# Reading a minibinder interface on an ArsR family regulator

Our target is an ArsR family transcriptional regulator from Pseudobdellovibrionaceae, possibly a single domain of it: MLAELVGSKTTEKCLIYLAGQGEAYPLEISKTFGISNTQVIRTLNKLEQADILVGQEVGRLRMYSLNSRWILAKELKAMLDKVLMMMPLEEQEKYFMKRKRPRKKNKVI

We start from this 63-residue minibinder: SVSQADIQELIDMALELMRRIPGFSESMAEMFVRAIGERRGWSEEDIQEVLRQFREAVERARQ

Predicted starting complex, target first:
Amino acid sequence: MLAELVGSKTTEKCLIYLAGQGEAYPLEISKTFGISNTQVIRTLNKLEQADILVGQEVGRLRMYSLNSRWILAKELKAMLDKVLMMMPLEEQEKYFMKRKRPRKKNKVI
Amino acid sequence: SVSQADIQELIDMALELMRRIPGFSESMAEMFVRAIGERRGWSEEDIQEVLRQFREAVERARQ
């Protein structure tokens, strides 16, 4: 029960965060919600293996985003966007706060 | 108006999300049903009926 509740919350937070921010590294989610980086990585990996997310190597980091080619991707995104907009403003700020991403090194092409 | 076929389609999508997304809770699936029903312009009564049928479908799957 406790482990299931924690896993459910982590999945929820990852999905909503990615819907709001578009893309994220695991550490961004970990710091935003106070969830261990290991647990976030485990959750993101499971979601990627299920084709719900796609991962992209950016330097030595893996950046995740919602998989737009998944059969229910548009419906999932619509739900997540609605959930974000219905949250109290203070909670919405967690998902739309300024963030800094590692930039791709010397990507000038 | 919302047909039973439309209701079943939304329920099937919600069940697919629960099956495909690790850690996707019944609570999230109910949020999905509500969000999609609202986007489609369904009344609160129709959304509540979809939710009722969805909960029954989840219960049957658990036996």

Let's look at the site. The target offers nonpolar side chains, including I52, W70, L72, L76, M79 and V83, alongside the charged E12, E75 and K82. The binder meets them with its first helix, its second helix and the loop between the two. Every structure and outcome here is computed, a prediction about the interface with no experiment behind it.

A script picks the mutations, which are always in the binder, and each variant is made from the best design so far and compared with it.

## I21->V and I36->R

We begin with I21->V and I36->R, and the result is a predicted loss. In the starting binder, loop residue I21 nestles against the target's I52, W70 and L76, while I36 on the second helix rests on the target's E75. Valine shortens the first side chain and arginine charges the second. The variant has no reliable placement on the target, and either mutation could be responsible.

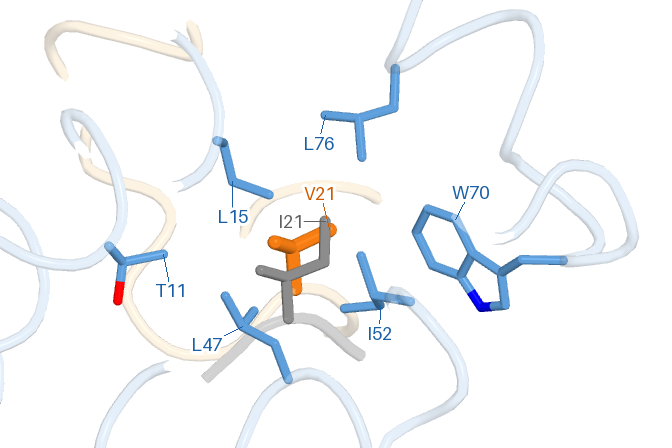
I21->V near the target's I52, W70 and L76, with the old side chain gray, the new one orange and target residues blue. Dashes in these pictures mark polar contacts in a single prediction; only those that persist from model to model count as bonds in the text.

## F24->K

F24->K gives a predicted loss. The binder's F24 lies in the loop, with its ring against the target's M79. With lysine there, the model cannot settle on a binding arrangement. Presumably a charge is a poor partner for that greasy methionine.

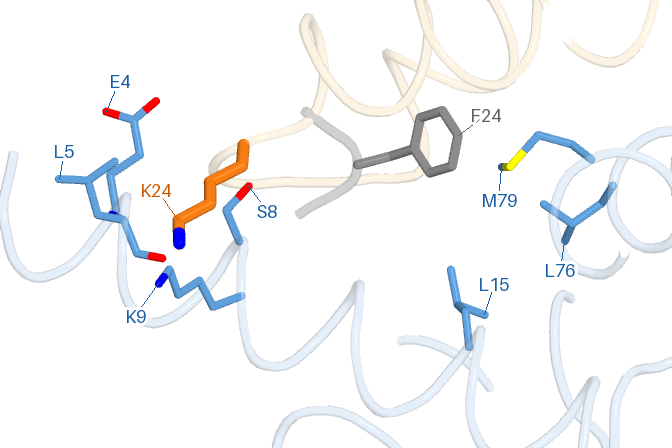
F24->K laid onto the earlier pose, near the target's L15, L76 and M79.

## L17->W

With L17->W, we get a predicted loss. From the first helix, the binder's leucine touches the target's W70 and L72. Tryptophan is also hydrophobic, yet no convincing complex emerges, which suggests its broad, rigid ring does not fit the space.

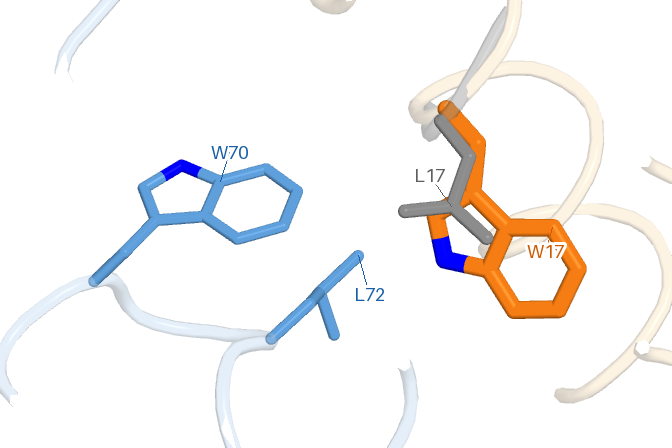
L17->W superimposed on the earlier pose, beside the target's W70 and L72.

## R20->N, G23->T and I36->R

Together, R20->N, G23->T and I36->R bring a predicted loss. The binder's R20, on the first helix, leans on the target's W70 and hydrogen bonds to the backbone of its A50. The backbone of the binder's G23 bonds to the target's S8. Both positions change along with I36, and the docking becomes too uncertain to tell which mutation matters.

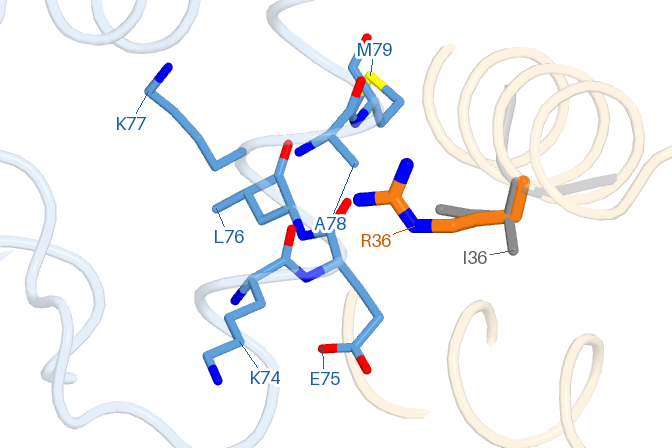
I36->R placed on the earlier pose, near the target's E75, A78 and M79.

## R20->I and I21->G

The pair R20->I and I21->G comes out as a predicted loss, with no dependable pose. Isoleucine cannot make arginine's side-chain hydrogen bond, and glycine has nothing to offer the target's I52, W70 and L76. Emptying that hydrophobic contact is a plausible cause, though the two mutations are not separated.

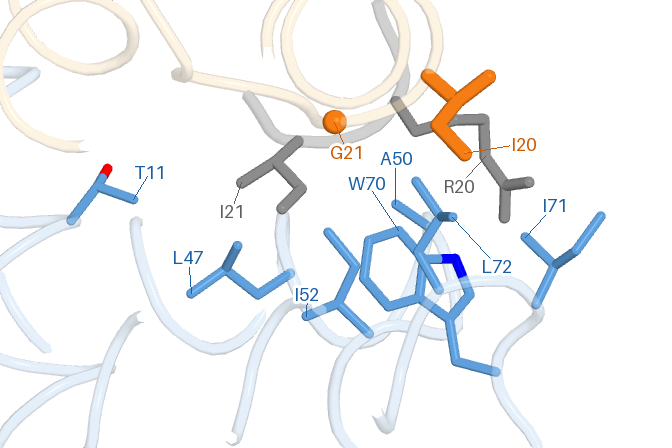
R20->I and I21->G with the target's A50, I52 and W70.

## G23->L

On its own, G23->L produces a predicted loss. The original contact with the target's S8 runs through the binder's backbone, so leucine could in principle keep it, but the variant finds no clear position. Perhaps the loop needs glycine's freedom to turn, or perhaps there is no room for the side chain.

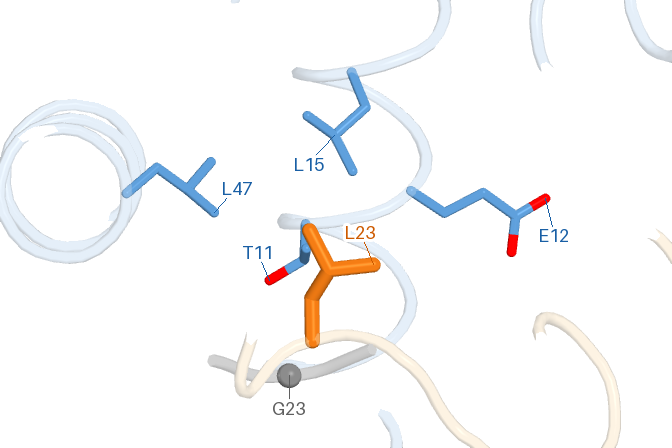
G23->L overlaid on the earlier pose, near the target's T11, E12, L15 and L47.

## R20->F, M31->F and A35->M

For R20->F, M31->F and A35->M, the outcome is a predicted loss. On the binder's second helix, M31 meets the target's V83, and A35 sits against its M79 and K82. Both grow bulkier, while position 20 trades a charge for a ring. The placement is unreliable, so crowding is only a guess, but extra hydrophobic surface is evidently not enough.

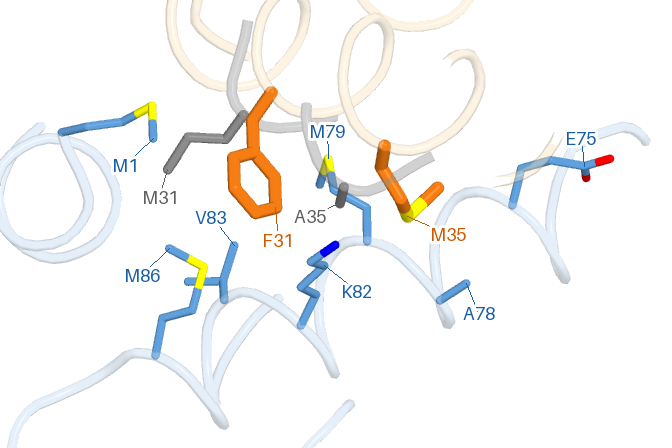
M31->F and A35->M beside the target's M79, K82, V83 and M86.

## A35->R

Now take A35->R alone: a predicted loss. The binder's small methyl group against the target's M79 and K82 becomes a long, positive side chain, and the model no longer docks the binder with confidence. Arginine may be too large here, and it may also repel the lysine.

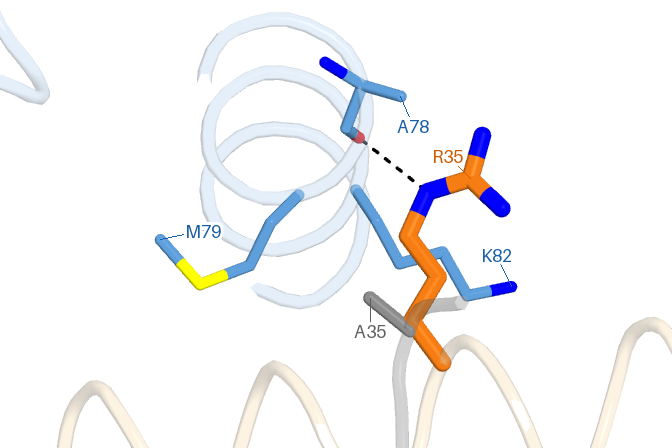
A35->R with the target's A78, M79 and K82.

## I21->R and I36->Y

Combining I21->R with I36->Y leads to a predicted loss. One mutation brings a charge to the target's nonpolar I52, W70 and L76, and the other brings a large ring to its E75. Burying arginine seems the likelier cost, but without a trustworthy pose we cannot check. We still hold the starting design.

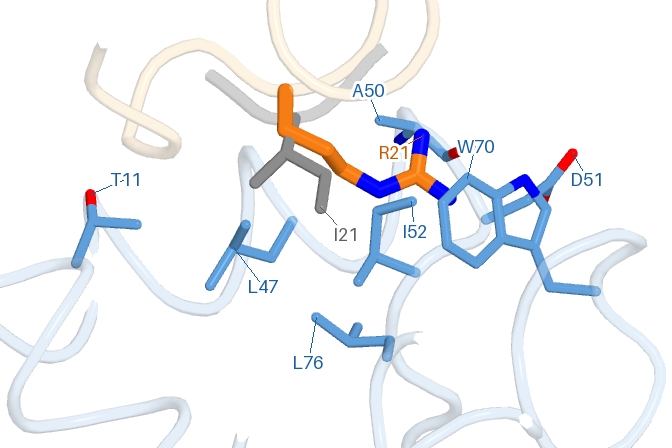
I21->R laid onto the earlier pose, near the target's I52, W70 and L76.

## R20->S

R20->S yields a predicted gain. The binder's serine keeps the contact with the target's W70 and gives up arginine's hydrogen bond to the backbone of A50. So that bond is dispensable. A short side chain may sit more easily here, although the contacts alone do not explain the improvement. We carry S20 forward in the best design so far.

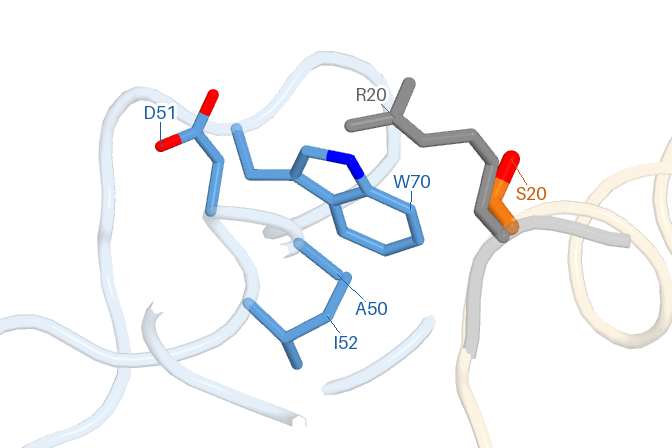
R20->S next to the target's A50, D51, I52 and W70.

## E16->K, L17->H and S25->T

Making E16->K, L17->H and S25->T causes a large predicted loss. The binder's E16 and L17 both rest on the target's L72, with L17 also reaching W70, while loop residue S25 only grazes the target's S8. The variant reverses a charge and puts a polar ring against a hydrophobic patch. Either might hurt, but no firm pose remains to apportion the damage.

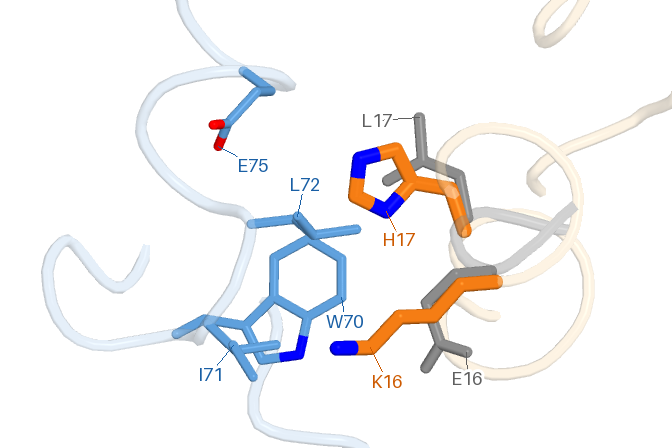
L17->H and E16->K superimposed on the earlier pose, beside the target's W70, L72 and E75.

## G23->A and F32->Q

A large predicted loss follows from G23->A and F32->Q. The binder's F32, on the second helix, covers the target's E75 and M79, and glutamine puts a polar amide in its place. Alanine, meanwhile, restricts the loop where it bonds to the target's S8. The complex is poorly defined. The glycine is a suspect, since replacing it alone also hurts, but glutamine may contribute.

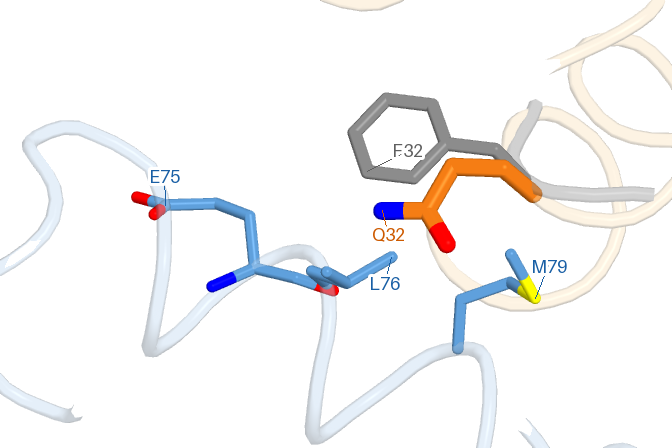
F32->Q placed on the earlier pose, near the target's E75, L76 and M79.

## A35->P, I36->R and E38->L

With A35->P, I36->R and E38->L, we see a large predicted loss. By now the binder's I36 only brushes the target's E75 and A78, but its E38 forms a salt bridge with the target's K82. Leucine cannot keep that bridge, and proline tends to break a helix. Both could help explain why no credible docking survives.

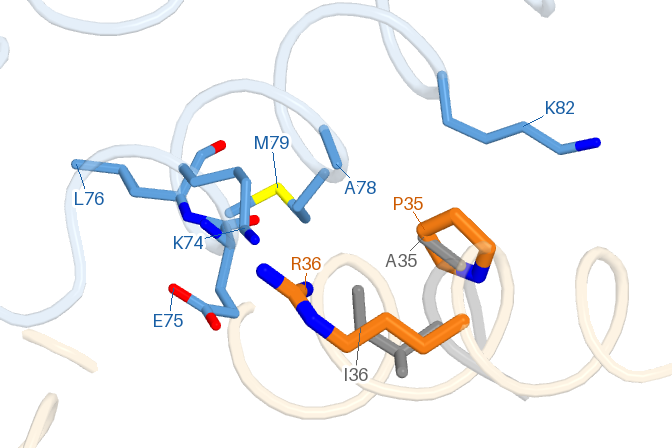
A35->P and I36->R overlaid on the earlier pose, with the target's E75, A78, M79 and K82.

## I21->L and S25->L

I21->L and S25->L amount to a large predicted loss, leaving the binder's position uncertain. The first mutation only moves a branch in the side chain facing the target's I52, W70 and L76. The second swaps a small hydroxyl near the target's S8 for hydrophobic bulk. The loop may be sensitive to shape, though we cannot say at which position.

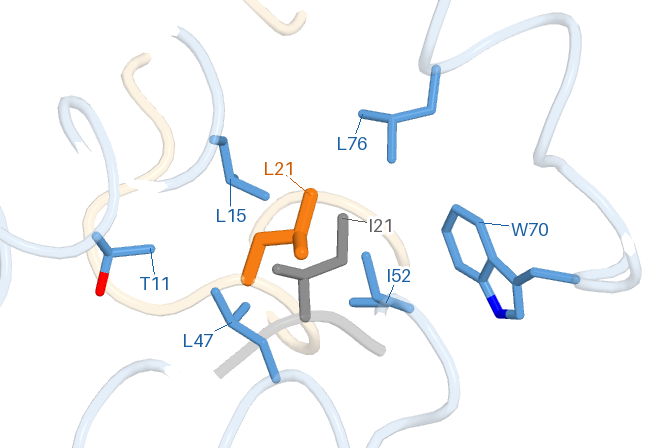
I21->L among the target's L15, I52, W70 and L76.

## F24->L and A35->N

From F24->L and A35->N we get a predicted gain. The binder's F24 lies against the target's L15 and M79 going in, whereas leucine just skims the target's E12. At position 35, asparagine makes only glancing contact with the target's A78, M79 and K82.

So both mutated positions touch less, but the whole binder shifts. Its S25 now hydrogen bonds to the target's E12 through both backbone and side chain, and its I21 reaches the target's L15. In exchange, the binder's L17, I21 and P22 let go of the target's L72, W70 and T11, respectively. The benefit may come from this new seating, and neither mutation can claim it alone. Both go forward.

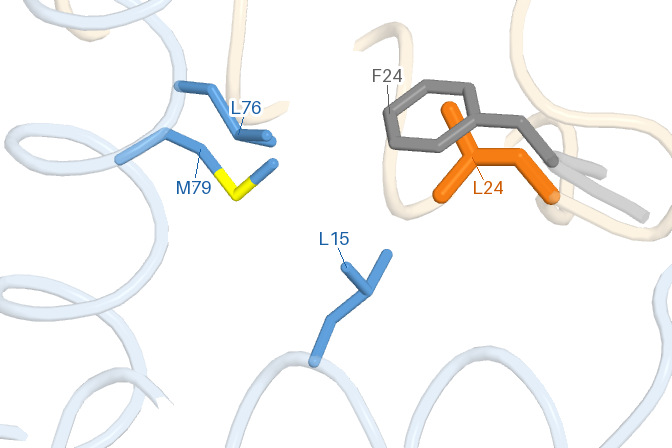
F24->L near the target's L15, L76 and M79.

## S20->Q and L24->M

S20->Q with L24->M results in a large predicted loss. The binder's glutamine stays against the target's W70 and adds a hydrogen bond to it. Methionine trades a light touch on the target's E12 for one on L15, and the binder's P22 recovers its backbone bond to the target's T11. These contacts do not account for the outcome, a reminder that more hydrogen bonds need not mean a better design.

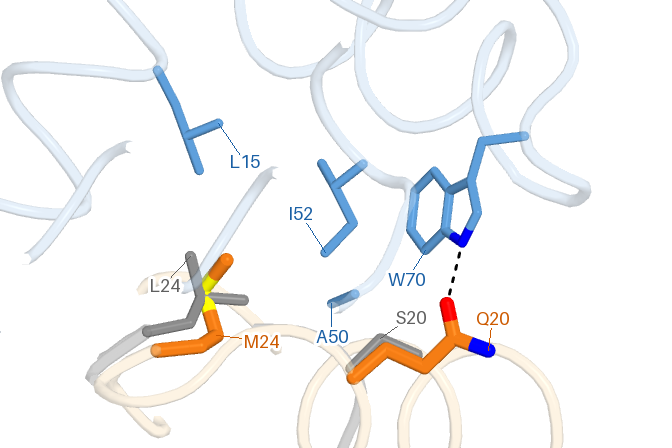
S20->Q and L24->M with the target's L15, A50, I52 and W70.

## S27->R, F32->A and N35->A

The trio S27->R, F32->A and N35->A delivers a large predicted gain. All are on the binder's second helix. Where S27 has no steady partner, arginine lies against the target's L5, presumably using its nonpolar stem. Alanine at 32 gives up the target's E75 but keeps M79, and the restored alanine at 35 fits against the target's A78 and K82.

Elsewhere, the binder's L17, I21 and P22 regain the target's L72, W70 and T11. Its I21 leaves the target's L15 and L76, and its M31 leaves M79. Small, helix-friendly alanines may let the helix sit closer, but the three mutations share the credit, and we keep them all.

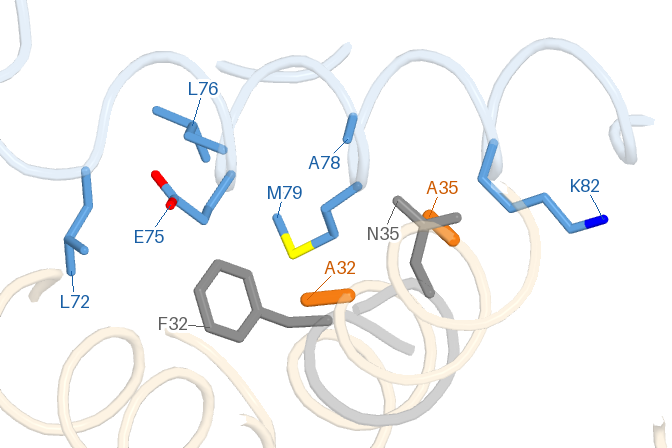
N35->A and F32->A near the target's E75, A78, M79 and K82.

## The overall best design

That variant is our overall best: SVSQADIQELIDMALELMRSIPGLSERMAEMAVRAIGERRGWSEEDIQEVLRQFREAVERARQ

It differs from the start by R20->S, F24->L, S27->R and F32->A. Its modelled interface is confident, and it represents a large predicted gain over the starting design.

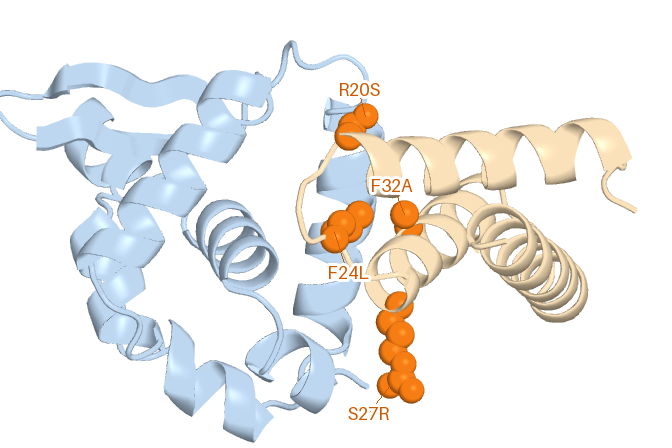
The whole final complex, with the target pale blue, the binder pale orange and side chains that differ from the start as orange spheres.

## What this target wants

Around the target's I52, W70 and L72, the predictions favor medium hydrophobic side chains, the binder's L17 and I21, with a small serine at 20. Tryptophan at 17 hurts by itself, and every replacement of I21 loses, though always alongside another mutation.

In the binder's loop, they favor glycine at 23 and a nonpolar residue at 24, where leucine ends up against the target's M79. The binder's P22 and S25 supply hydrogen bonds to the target's T11 and E12.

Along the second helix, the favored design spreads M28 across the target's L5, E12, I16, M79 and V83, and M31 across its K82, V83 and M86. The binder's R27 reaches the target's L5, alanines at 32 and 35 leave room for the target's M79 and K82, and the binder's E38 pairs with that lysine. Several of these roles rest on modelled contacts or grouped mutations only.

The clearest things to avoid, according to the predictions, are a big ring at binder position 17, bulk at 23, and a long positive side chain at 24 or 35.